Engineer: The target is a putative RNA pyrophosphohydrolase from Ichthyocystis: MVNDGGEVFFRAGVGAVITNLSFDRVLLFRRGDYVNTWQCPQGGVNQNESTDEAVFREVFEETGIKKEELEVVAVCPVWLGYELPSGKSEEHLSVGQVHRWYVLKLLTSYDVFRDAAAKEFIDSSWRSFDDWNLDSVPSFKKEVVIFLMNWFFDVALAEERLLSGV

The starting minibinder is: IRFKSSDDADITSRVEPNDDGSTNLIIDARIKGRDIRIVRKFPFPLDEDDGSLEITLSLNENGLRIVHTLRRV

Analyst: Every structure and binding outcome here is predicted rather than measured.

Engineer: What does E16K+T69K do to the binder?

Analyst: It is predicted to be neutral, so the starting design remains the incumbent. K16 turns a like-charge approach to target E143 into a salt bridge, while position 69 only grazes the target either way. The contacts don't explain why the better charge match brings no gain.

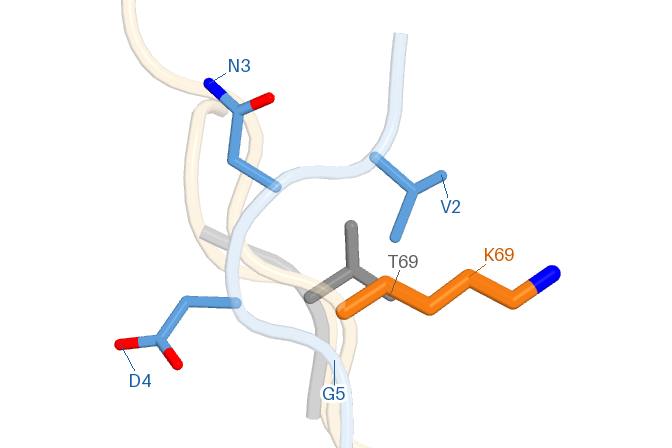
T69K near target V2, N3, D4 and G5, with the old side chain gray, the new one orange and target residues blue. Only one of the repeated predictions is pictured each time, with dashes for its possible hydrogen bonds; the text follows the consensus of the predictions, so the two can differ.

Engineer: And R40G+L70R?

Analyst: Predicted binding is far weaker, and the mutant cannot be placed reliably. In the incumbent, R40 forms a salt bridge with target E83, and L70 pairs its backbone with target D4. Glycine removes that bridge and may loosen the strand, but neither substitution is isolated here.

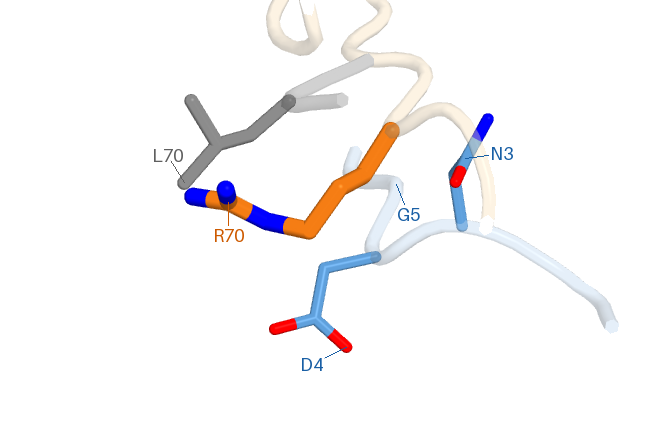
L70R overlaid on the earlier pose, near target N3, D4 and G5.

Engineer: What about R65L?

Analyst: It is expected to reduce affinity. Leucine cannot keep R65's salt bridge with target E7, which suggests that this charge pair matters, though there is no dependable pose to inspect.

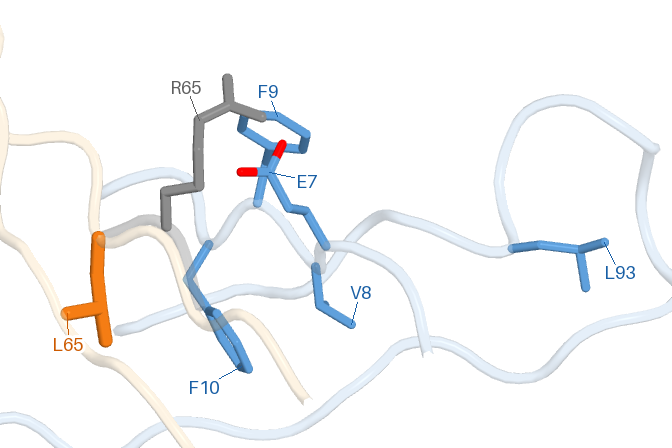
R65L beside target E7, V8, F9 and F10.

Engineer: How does L64I fare?

Analyst: It is predicted to improve binding and becomes the incumbent. I64 keeps the backbone hydrogen bond to target F10 and adds packing against target V98. Binder R34 and R37 also gain contact with target W79 and F147, respectively. The beta-branched side chain probably suits both its strand and this hydrophobic patch.

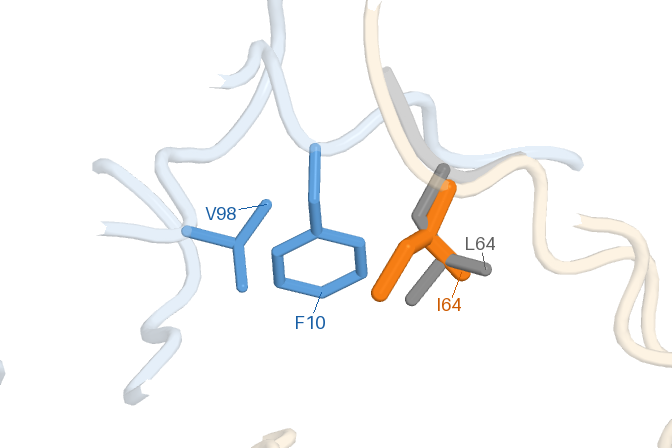
L64I with target F10 and V98.

Engineer: What happens with I38W+H68Y?

Analyst: The pair is predicted to be strongly deleterious, leaving no trustworthy pose. In the incumbent, I38 nestles against target F10, G81 and V98, while H68 lies against target G5 and G6, pairing backbones with the latter. Larger rings may not fit, though either substitution could be responsible.

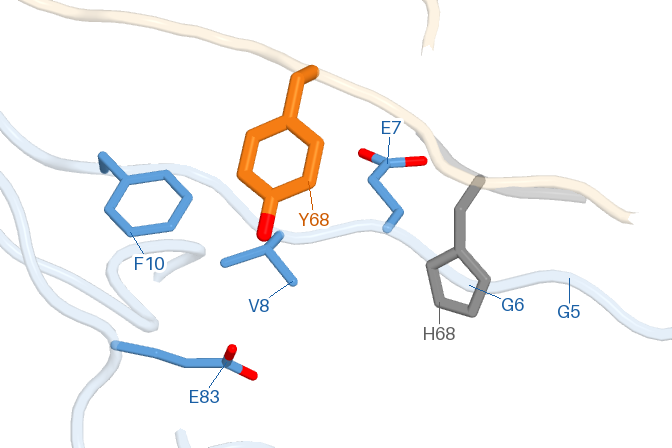
H68Y overlaid on the earlier pose, near target G5, G6, E7 and V8.

Engineer: And L70A?

Analyst: Predicted binding is weaker. A70 touches target D4 but loses the backbone hydrogen bond to it, and binder I38 loses contact with target V98. Alanine's low strand preference may contribute.

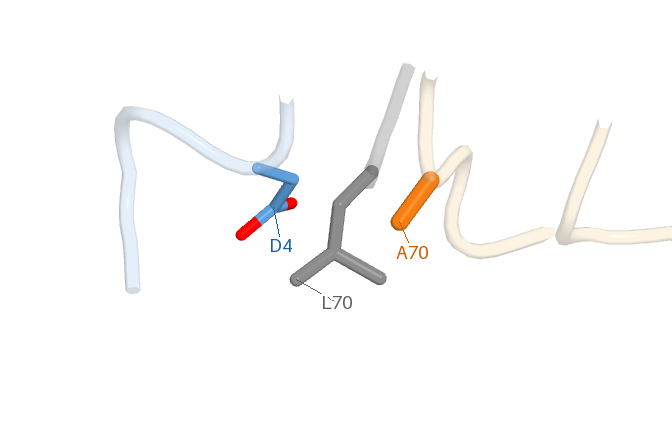
L70A beside target D4.

Engineer: What does R72E do?

Analyst: It is expected to enhance affinity and is carried forward alongside L64I. In this binder loop, R72 only brushes target M1 and V2, whereas E72 rests against M1. Binder R65 also gains packing with target F9. The benefit may come from closer seating, since no new salt bridge appears.

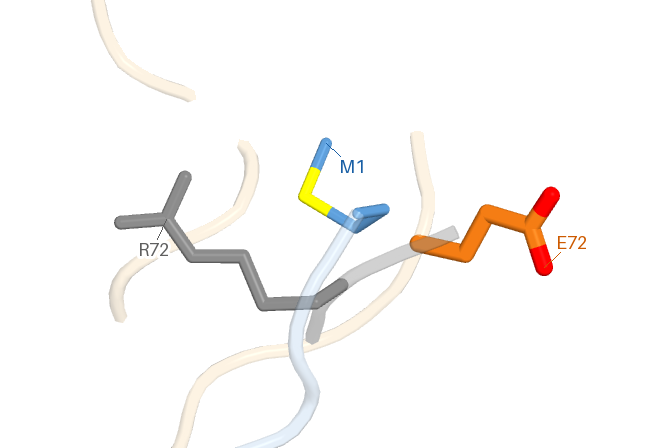
R72E near target M1, with the old binder overlaid on the new pose.

Engineer: What is the effect of I66P?

Analyst: It is predicted to impair binding severely, with no reliable pose. In the incumbent, I66 pairs its backbone with target V8 and packs against target F10. Proline lacks an amide hydrogen and distorts strands, so it probably breaks this pairing.

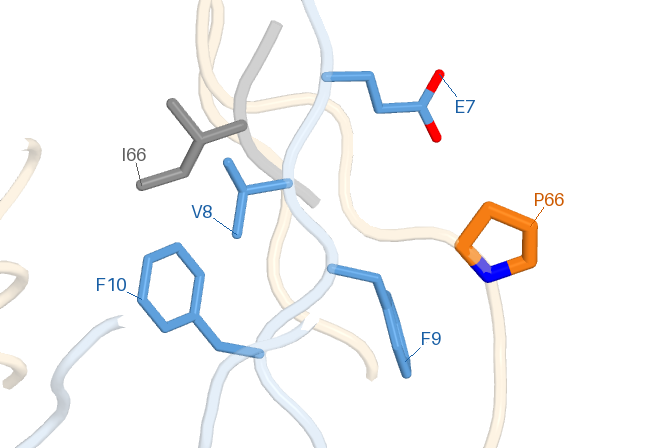
I66P overlaid on the earlier pose, near target E7, V8, F9 and F10.

Engineer: How about K41R+L70R?

Analyst: Together they are predicted to boost binding, giving a new incumbent. The contacts don't explain it: position 41 keeps its backbone hydrogen bond to target E83, R70 loses the bond and packing with target D4, and binder E72 loses its packing with target M1. Since R70 is tolerated here, R40G looks the likelier culprit in R40G+L70R.

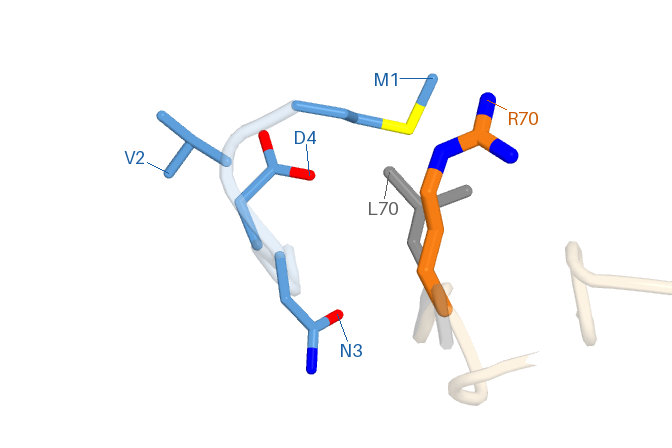
L70R near target M1, V2, N3 and D4.

Engineer: What comes of R34K+R40K?

Analyst: Predicted binding is stronger, and both substitutions are kept. K40 retains the salt bridge with target E83 and packing against target V8 but gives up target F10, while K34 only skims target W79, where arginine packed. These reduced contacts don't account for the gain, and neither lysine can take sole credit.

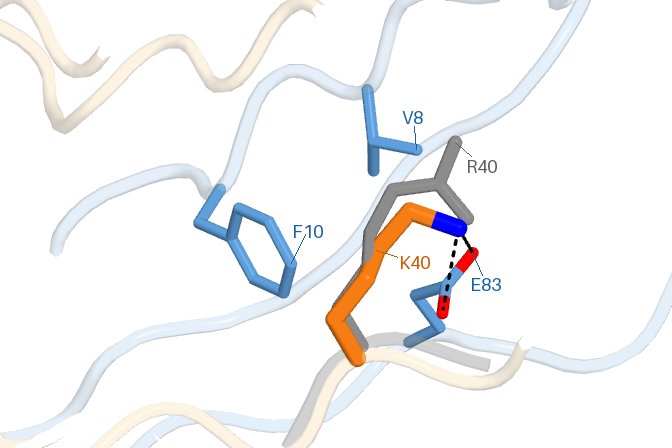
R40K with target V8, F10 and E83.

Engineer: And K34R+R37L?

Analyst: This mutant is predicted to be neutral, so the incumbent stays. R34 regains packing with target W79. L37 keeps the backbone bonds to target W79 and G81 and lies against target L80 and F147, but loses the salt bridge to target E143. Binder V39 also leaves E143, while binder N24 gains a hydrogen bond to the backbone of target S139. Gains and losses may cancel.

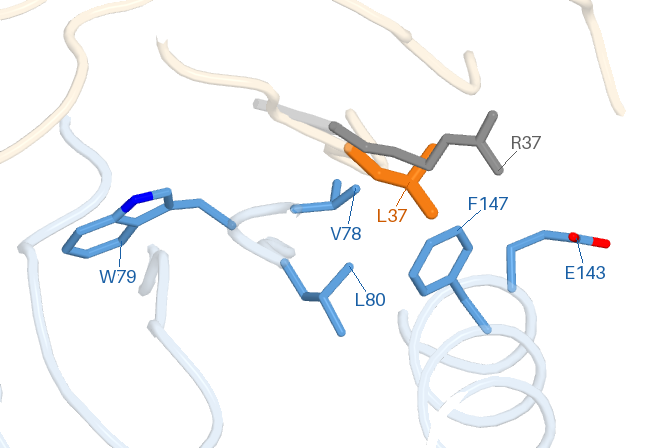
R37L among target W79, L80, E143 and F147.

Engineer: What about N62D?

Analyst: Predicted binding is essentially unchanged, and the substitution isn't kept. Either loop residue bonds to target A12 through the backbone, which may explain the indifference.

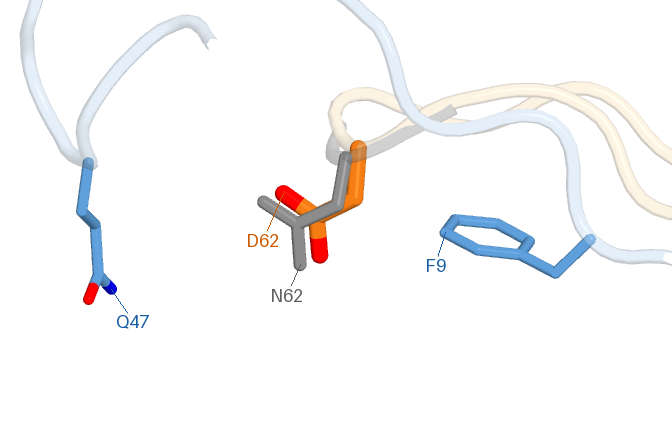
N62D near target F9 and Q47.

Engineer: How does T23S+V67T compare?

Analyst: Expected affinity is about the same, so the incumbent stands. Position 23 makes no lasting target contact either way. T67 loosens valine's packing against target E7, but its similar branched shape probably preserves the strand.

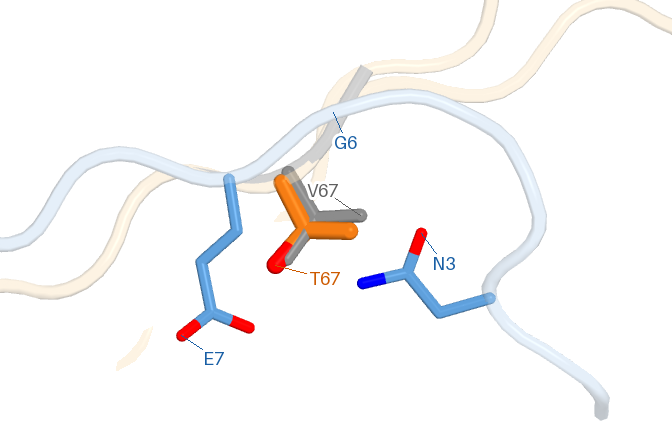
V67T near target N3, G6 and E7.

Engineer: And I26T+K40E?

Analyst: They are predicted to diminish binding. E40 faces target E83 with a like charge instead of a salt bridge, and T26 loses isoleucine's packing against target E143. Binder R37 also loses its bridge to E143, and binder R41 its backbone bond to E83. Repulsion is a plausible cause, but I26T may contribute.

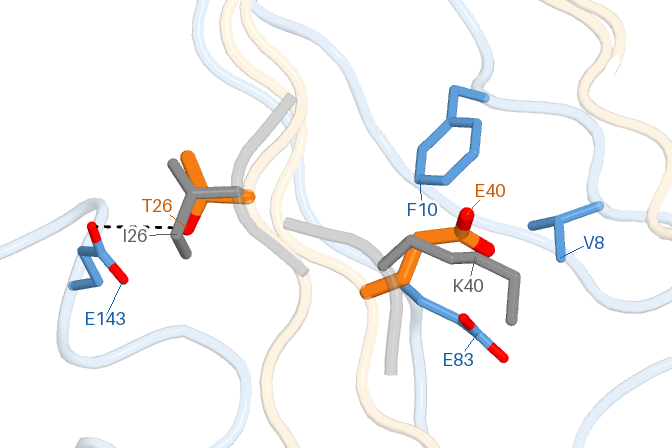
I26T+K40E with target V8, F10, E83 and E143.

Engineer: What does G63F do?

Analyst: It is predicted to be deleterious. Glycine hardly reaches target F9, F10 and A12, whereas F63 packs against F9. That added contact doesn't explain the loss; perhaps the backbone here prefers glycine.

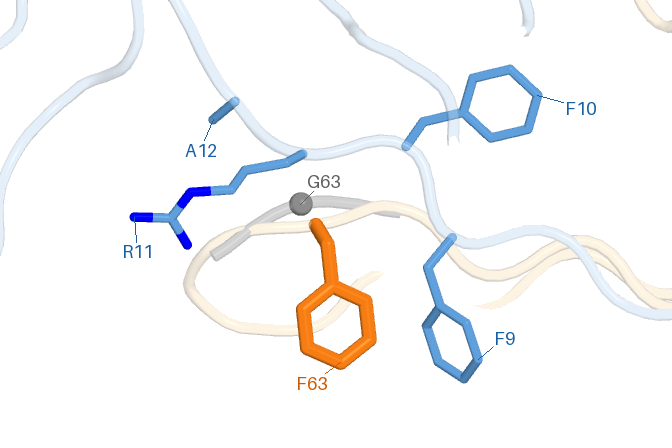
G63F beside target F9, F10, R11 and A12.

Engineer: How about R37H+I64W?

Analyst: The pair is expected to reduce affinity. H37 trades the salt bridge with target E143 for a hydrogen bond and adds contact with target L80. W64 keeps target V98 but swaps packing against target F10 for W79. Backbone pairing survives at both positions, so the cost probably lies in either side chain, or both.

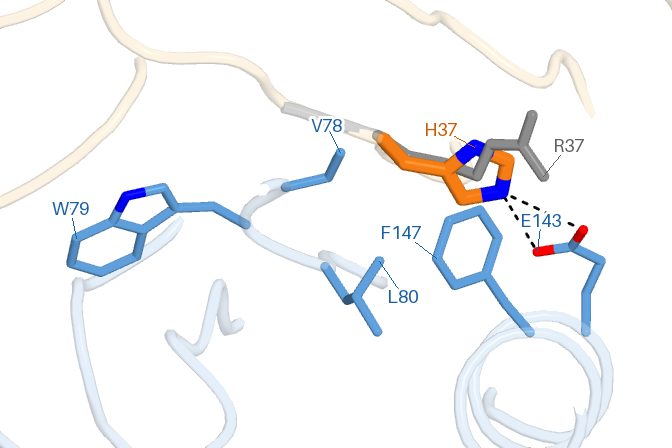
R37H among target W79, L80, E143 and F147.

Engineer: And N62D+I64D?

Analyst: Predicted binding is much weaker, and the pose shifts. D64 loses the backbone bond to target F10 and the packing with F10 and V98, while D62 lets go of target A12. Binder I38, K40 and R65 also lose packing. Since N62D alone is predicted to be neutral, the likely cause is placing D64's charge on a hydrophobic patch.

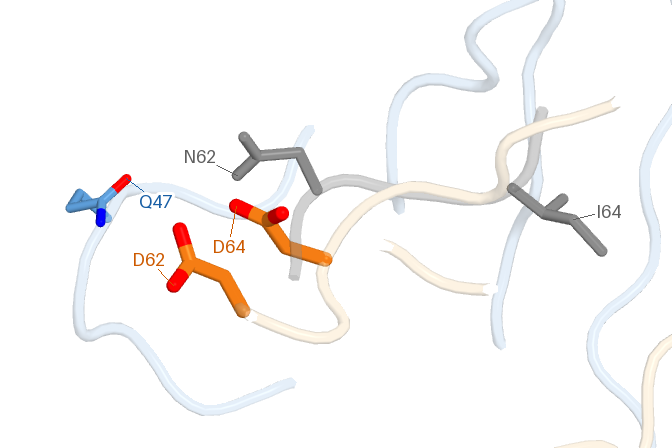
N62D+I64D near target Q47, with the old binder overlaid on the new pose.

Engineer: Which design is best overall?

Analyst: The incumbent with R34K+R40K+K41R+L64I+L70R+R72E, whose predicted binding is far stronger than the starting design's: IRFKSSDDADITSRVEPNDDGSTNLIIDARIKGKDIRIVKRFPFPLDEDDGSLEITLSLNENGIRIVHTRREV

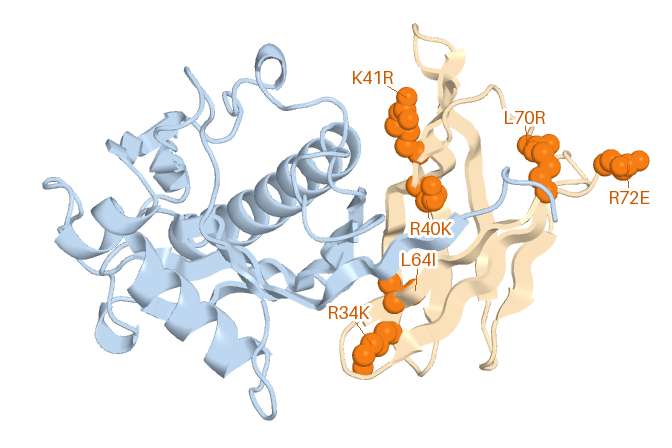
The final complex, with the target pale blue, the binder pale orange and side chains that differ from the start as orange spheres.

Engineer: What does this target want from a binder?

Analyst: The predictions favor two strands that pair with the target's backbone: binder 35, 37 and 39 along target W79 and G81, and binder 64, 66 and 68 along target F10, V8 and G6. Isoleucines at binder 38, 64 and 66 cover the hydrophobic patch around target F10 and V98. Positive side chains at binder 40 and 65 meet target E83 and E7, while R37's bridge to target E143 seems more negotiable.

The predictions disfavor proline at binder 66, aspartate at 64, phenylalanine at 63, leucine at 65 and alanine at 70. Less certainly, because the substitutions come in pairs, they also argue against tryptophan at 38 or 64 and against losing the positive charge at 40.